User: How can a small helical binder grip a surface that mixes greasy side chains, arginines and exposed loop backbone? The target is a Streptomyces NUDIX hydrolase.

Target sequence: MTDALLTPRQTWVHLLVWCPADTSNPRAEDQLWPRVLQVARGGEAGPPGVVLRPGESVQHAAERVAGALGLTLPPPPLRLLAVDQQPAEPGSLEQLGLVLDGGRLAADALPSCDCEGAHELVWTPVGELGRVALVHALRTLLLDVRPAVLWQGLPAARGSGQGAGGAR

Starting binder: SEEILELLYEELEEILEHFPGLSDEEVEEIFEIAEKALKKVLEKISSSSSGGSSESEKEILNKVLRQIDKVVFQVIDILKKKKKR

Computed backbone of the complex, before any changes:
């Protein structure tokens, strides 16, 4: 019996939506850093996203996220910024997260949400995020490099296949 | 401590590979800015940790890594502004 047929997995499509740092008002300390859009519910915050449906393309799932939040996506094809793997644990499924470029917004352009008031949209400065794929997705975007491949929100451990910075 | 600075240097070297047109003086300036910013933030972590409940070593490491990320993004912003035209 192959384990692949018996190992259920959820695939999540997330959007990185961000606004750049604004140093014009030094007293607005939370604006001194780039911020990313998160969806808050019940005191917890996380990236905008949906579970990918059977037979659904990643592009279409991204459009569903954007539609629910009143966002306008960049022109297709959307850029993949990070892949994040969360292994299965007791009581939870293995999760594969795809983080796509959802675009840049001005800080005062919070999107409207057609959600029935169950969710709140917040800007989170990068230094206030937990260990989440959004940090590495933003880094991928700003440096214009290949997508980050992450394990539980962190870069794959250095080993025989990859060196930090390429210096040896 | 000293290991944290080494992590910062590794990150900066990787980032600077994407900006090869910088002079040696500009590179030195970037390292100095990053070191100063990191040391200032680490001092704040030390003060906050002494005032908090006992935290696991993993939680403290994650806080430090997030502060390195802040400095990295500050450096990236500086570098992109130098390159923008």
């Amino acid at each position: 019996m192959t384990d692949a047929l018996l190992t259920p997995r959820q695939t999540w499509v997330h959007l990185l939506v961000w606004c750049p740092a604004d140093t014009s008002n030094p007293r607005a300390e939370d604006q001194l850093w780039p911020r990313v859009l998160q969806v808050a519910r019940g005191g917890e915050a996380g990236p905008p996203g949906v579970v990918l449906r059977p037979g659904e393309s990643v592009q279409h799932a991204a459009e569903r996220v954007a539609g629910a939040l009143g966002l306008t996506l960049p022109p297709p094809p959307l850029r993949l910024l990070a892949v994040d793997q969360q292994p299965a644990e007791p009581g939870s499924l293995e999760q594969l997260g795809l983080v796509l470029d959802g675009g840049r917004l001005a800080a005062d352009a919070l999107p409207s949400c057609d959600c029935e008031g169950a969710h709140e949209l917040v800007w989170t400065p990068v230094g206030e995020l937990g260990r989440v794929a959004l940090v590495h997705a933003l880094r991928t975007l700003l440096l214009d490099v290949r997508p980050a491949v992450l394990w539980q929100g962190l870069p794959a451990a250095r080993g025989s296949g990859q060196g930090a910075g390429g210096a040896r | 401590s000293e290991e944290i600075l080494e992590l910062l240097y590794e990150e900066l070297e990787e980032i600077l590979e994407h900006f090869p047109g910088l002079s040696d003086e500009e590179v030195e300036e970037i390292f100095e800015i990053a070191e100063k910013a990191l040391k200032k933030v680490l001092e704040k972590i030390s003060s906050s940790s002494s005032g908090g409940s006992s935290e696991s070593e993993k939680e403290i490491l994650n806080k430090v890594l997030r502060q390195i990320d802040k400095v990295v993004f500050q450096v990236i912003d500086i570098l992109k502004k130098k390159k923008k035209r």

Advisor: It has to cover the nonpolar parts without stranding polar groups. Initially, the binder's third helix lays Phe73 against the target's Val126, Val135, Leu138, Arg139 and Leu142, while Glu11 and Glu14 in its first helix pair with that arginine. All structures and binding effects here are a model's predictions, plausible but unmeasured.

User: Taking the best design so far as the reference each time, what do the mutations N62D and D69F do?

Advisor: Predicted binding is much weaker, and the binder cannot be placed reliably. Its Asn62 has no lasting contact, but Asp69 forms a salt bridge with the target's Arg131 and rests against Val135. A bulky ring may suit that spot poorly, though the mutations are not tested separately.

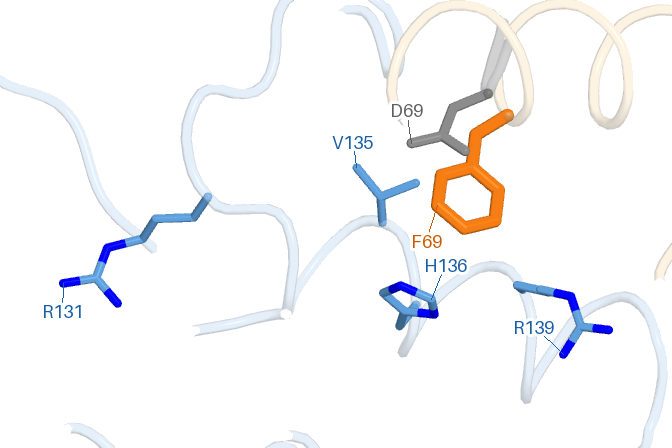
D69F, with the old side chain gray, the new one orange, and the target's Arg131, Val135, His136 and Arg139 blue. Throughout, dashed lines are the polar contacts of just the one model drawn; only those that persist from model to model count as bonds in the text.

User: What about E10L, L65I and I76F?

Advisor: These also make predicted binding far weaker, leaving no trustworthy arrangement. In the reference, binder Glu10 and Leu65 only graze the target's Arg158 and Arg131, respectively, whereas Ile76 sits against Leu142 and Leu143. Crowding by Phe76 is one possible cause.

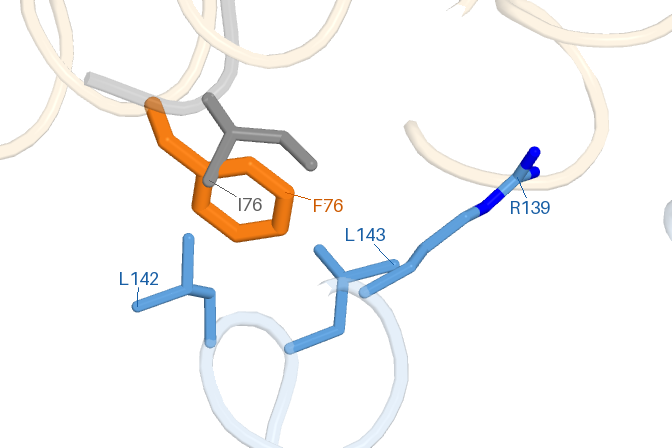
I76F, laid onto the earlier design's pose, beside the target's Arg139, Leu142 and Leu143.

User: And L65F with D69N?

Advisor: Predicted binding is stronger, so this becomes the reference. Binder Phe65 lies against the target's Gly130 and Arg131, a loop the leucine hardly reached. Asn69 gives up the salt bridge, stays beside target Val135, and hydrogen-bonds to the backbone of Leu129 and Gly130. An amide can donate hydrogen bonds where a carboxylate cannot, so both mutations plausibly help.

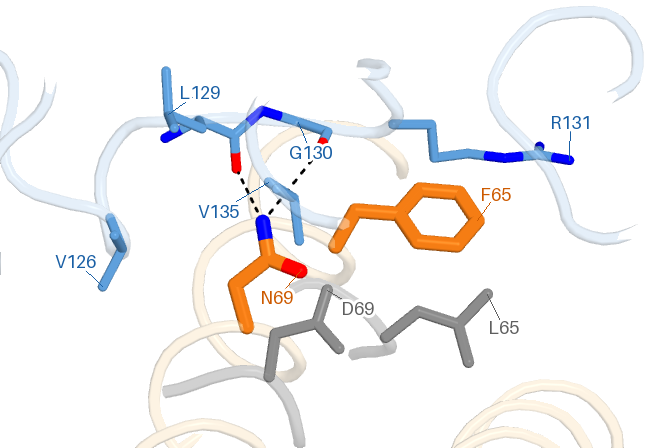
D69N and L65F with the target's Leu129, Gly130, Arg131 and Val135.

User: How does K70Q with V72L fare?

Advisor: The pair weakens predicted binding. Binder Gln70 keeps the lysine's contacts with the target's Trp33 and Gly127, adding Val126 and a hydrogen bond to the Gly127 backbone. But Leu72 nearly loses the valine's contact with target Arg139, the binder repositions, and its Asn69 loses its backbone bonds. The new contacts apparently fail to compensate.

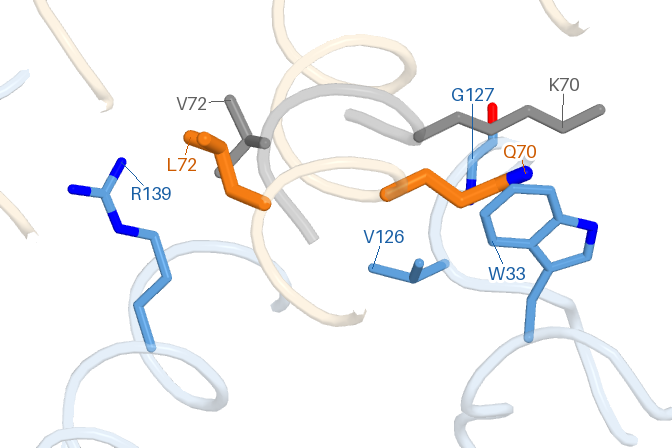
K70Q and V72L near the target's Trp33, Val126, Gly127 and Arg139.

User: What does K70R do alone?

Advisor: Predicted binding is essentially unchanged, and the reference stays. Arginine, long and positive like lysine, meets the same target residues, Trp33 and Gly127.

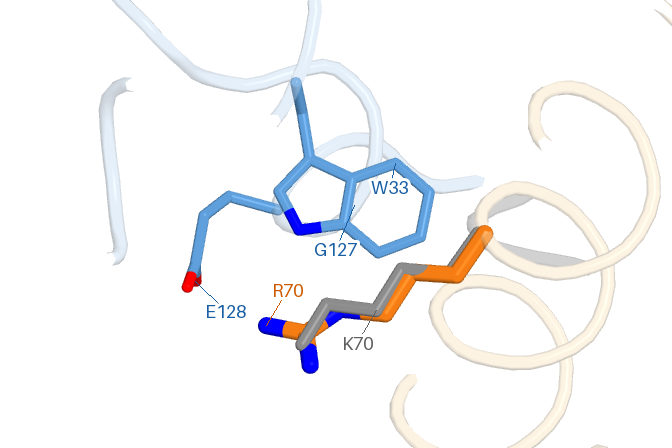
K70R beside the target's Trp33, Gly127 and Glu128.

User: And E17Q with K80H?

Advisor: Predicted binding stays level. Binder position 17 has no consistent partner either way, and His80 reproduces the lysine's contact with target Leu142, including the hydrogen bond to its backbone.

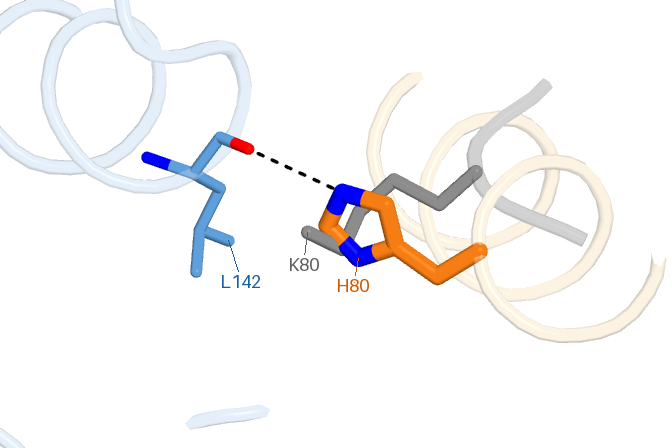
K80H next to the target's Leu142.

User: What happens with E17K, F19L and F73I?

Advisor: Predicted binding becomes far weaker. Binder position 17 remains free, and Leu19 touches target Leu143 as the phenylalanine did. Ile73, however, no longer reaches the target's Val135 or Leu142. The binder moves, and its Glu14 parts from target Arg139. Losing the ring from this nonpolar patch is the likeliest cause, though it is not isolated.

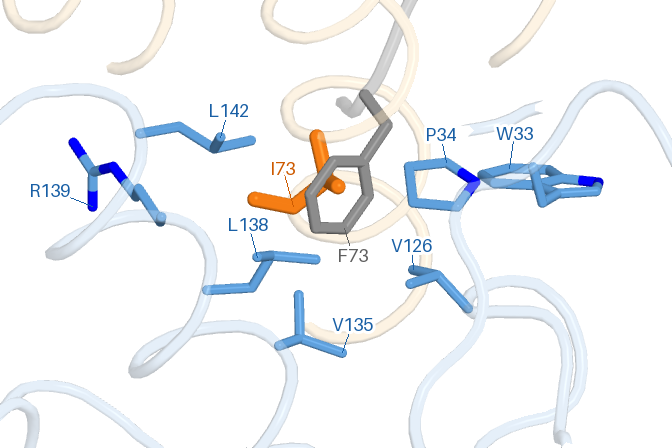
F73I among the target's Val126, Val135, Leu138, Arg139 and Leu142.

User: How about N69Y, K70D and Q74F?

Advisor: Much weaker binding is predicted, with no dependable placement. The mutations replace the binder amide that bonds to the target's Leu129 and Gly130, along with two side chains touching its Trp33. Any could be responsible, but this is another design with a ring at binder position 69, suggesting limited room there.

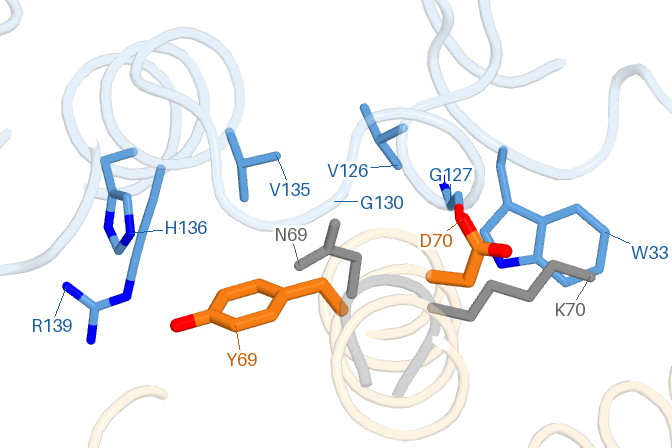
N69Y and K70D with the target's Trp33, Gly127, Gly130 and Val135.

User: What of E14Q and I15V?

Advisor: They leave predicted binding about the same. Binder Gln14 holds target Arg139 through a hydrogen bond instead of a salt bridge, and the shorter Val15 loses that arginine but keeps Leu143. The charge at binder position 14 seems dispensable.

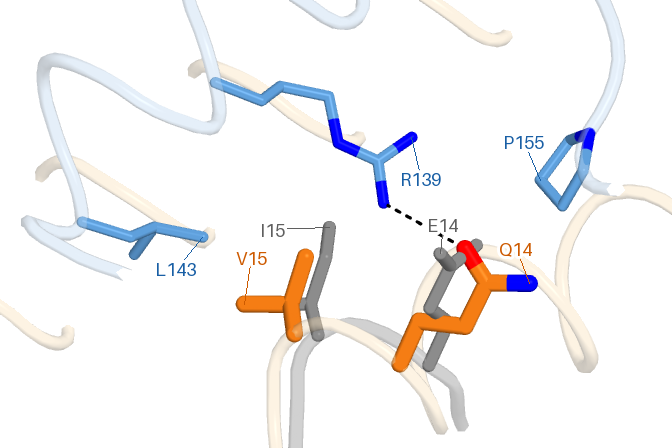
E14Q and I15V near the target's Arg139, Leu143 and Pro155.

User: And H18V, N62D and K70R together?

Advisor: Predicted binding is stronger, and all three carry forward in the new reference. Binder Arg70 retains the target's Trp33 and Gly127 and now hydrogen-bonds to the Gly127 backbone. Val18 only brushes target Leu143 and Val145, where histidine rested against Val145, and Asp62 has no regular partner. Since K70R alone was neutral, the contacts do not settle where the gain comes from.

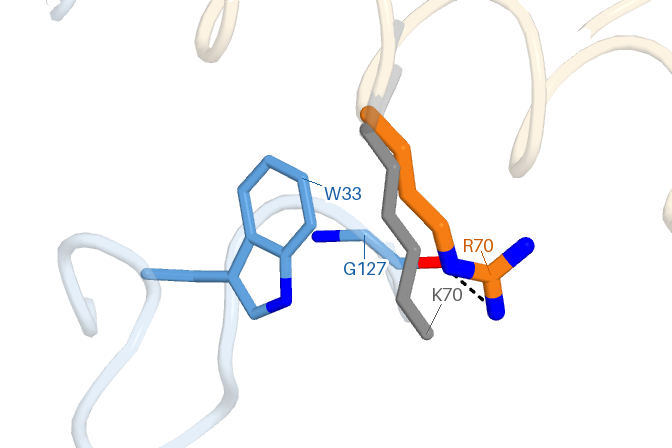
K70R with the target's Trp33 and Gly127.

User: What do F73W and Q74N give?

Advisor: Weaker predicted binding. Binder Trp73 reaches the target's Trp33 and Pro34 but leaves Val135, while the shorter Asn74 almost loses the glutamine's contact with Trp33. The salt bridge from binder Glu14 to target Arg139 also disappears. The larger ring may fit less well, or the shorter amide may be the cost.

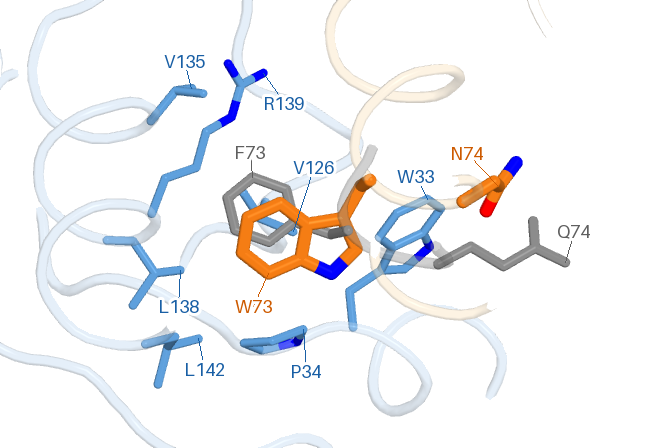
F73W and Q74N with the target's Trp33, Pro34, Val135 and Leu142.

User: Next, E13T and R66H?

Advisor: Predicted binding holds steady. Binder position 13 stays clear of the interface, and His66 lies along the target's Gly127 and Glu128 just as the arginine does.

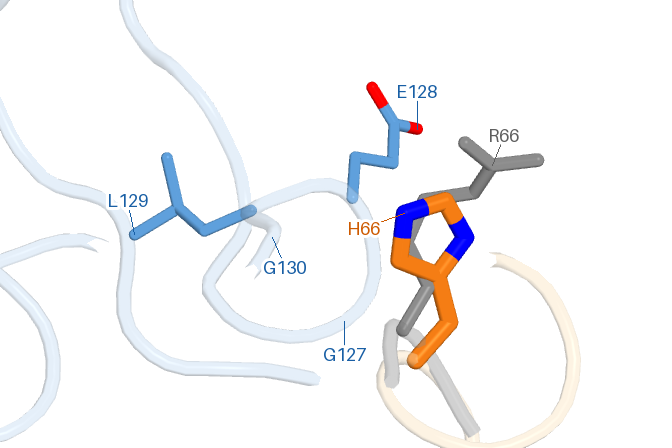
R66H beside the target's Gly127, Glu128, Leu129 and Gly130.

User: And E13M?

Advisor: Again, predicted binding is about the same. Methionine at binder position 13 finds no stable partner either, so its nonpolar surface has little to offer.

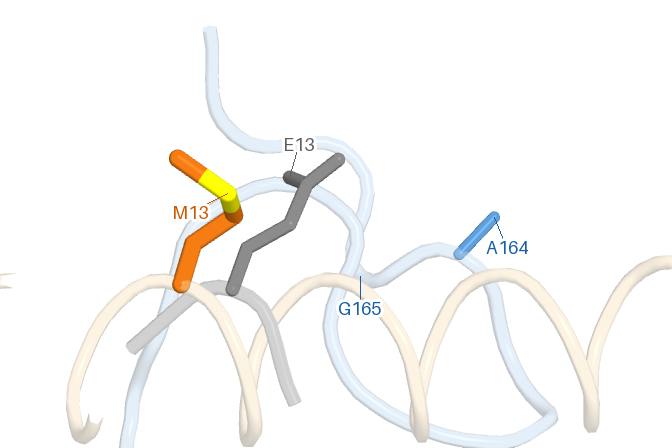
E13M with the target's Ala164 and Gly165.

User: What about E11D, E14R and R66N?

Advisor: Predicted binding shows no clear change, so the reference stands. Binder Asp11 keeps the salt bridge to target Arg139 but loses the one to Arg158. Arg14 abandons Arg139 and just skims target Pro155. Meanwhile, binder Asn66 keeps the target's Gly127 and Glu128 and adds a hydrogen bond to the Gly130 backbone, and Asn69 trades its bond to Leu129 for one to Val126. Gains and losses may cancel.

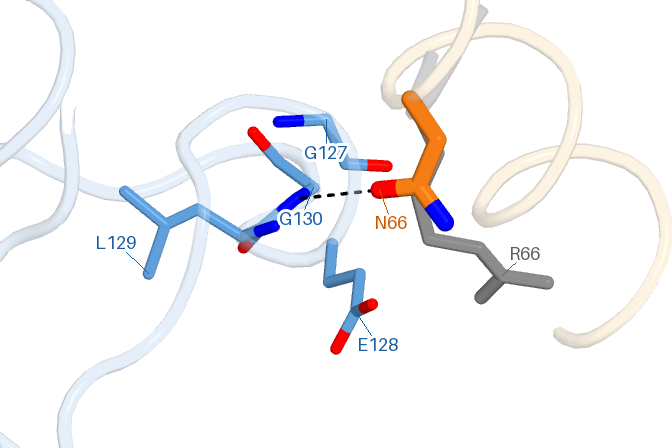
R66N by the target's Gly127, Glu128, Leu129 and Gly130.

User: What does L7Y do?

Advisor: It strengthens predicted binding and is kept. Leucine at this position in the binder's first helix makes no lasting contact, whereas tyrosine reaches target Pro155, and aromatic rings often stack well against proline. Elsewhere, binder Leu61 meets target Arg131, and Asp62 forms a salt bridge with it. Binder Phe73 exchanges target Val135 for Trp33, and Glu14 lets go of Arg139. The gain belongs to this single mutation, but may partly act through those adjustments.

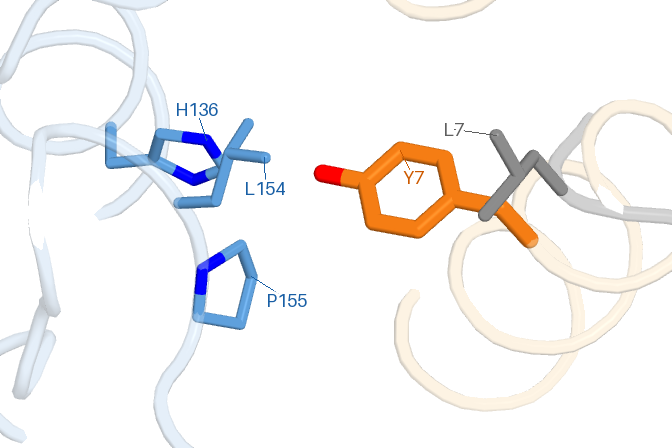
L7Y with the target's His136, Leu154 and Pro155.

User: Which design is best overall?

Advisor: The one carrying L7Y, H18V, N62D, L65F, D69N and K70R. Its predicted binding is far stronger than the starting binder's, and its interface is modelled with confidence.

Final binder: SEEILEYLYEELEEILEVFPGLSDEEVEEIFEIAEKALKKVLEKISSSSSGGSSESEKEILDKVFRQINRVVFQVIDILKKKKKR

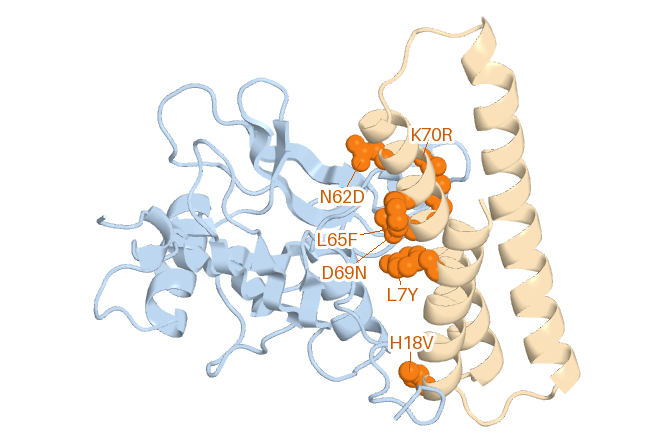
The whole final complex, with the target pale blue, the binder pale orange, and side chains that differ from the start as orange spheres.

User: So what does this target want from a binder?

Advisor: The predictions favor a nonpolar center with polar partners around it. On the binder's third helix, that means phenylalanine at 73 against the target's Trp33, Val126, Leu138, Arg139 and Leu142, flanked by Val72 and Ile76. Binder Ile15 and Phe19 help cover target Leu143.

Along the target's loop, they favor a ring at binder position 65 over Gly130 and Arg131, together with a small amide at 69 to bond to the backbone. Binder positions 70 and 74 suit arginine or lysine, and glutamine, respectively, beside target Trp33. At the edges, binder Tyr7 covers target Pro155, and acids at 11 and 62 meet the target's arginines. Binder positions 13, 14, 66 and 80 appear tolerant.

The predictions argue against rings at binder positions 69 or 76, against replacing Phe73 with isoleucine or tryptophan, and against glutamine or aspartate at 70. Those warnings remain inferences, because each of these mutations came with others.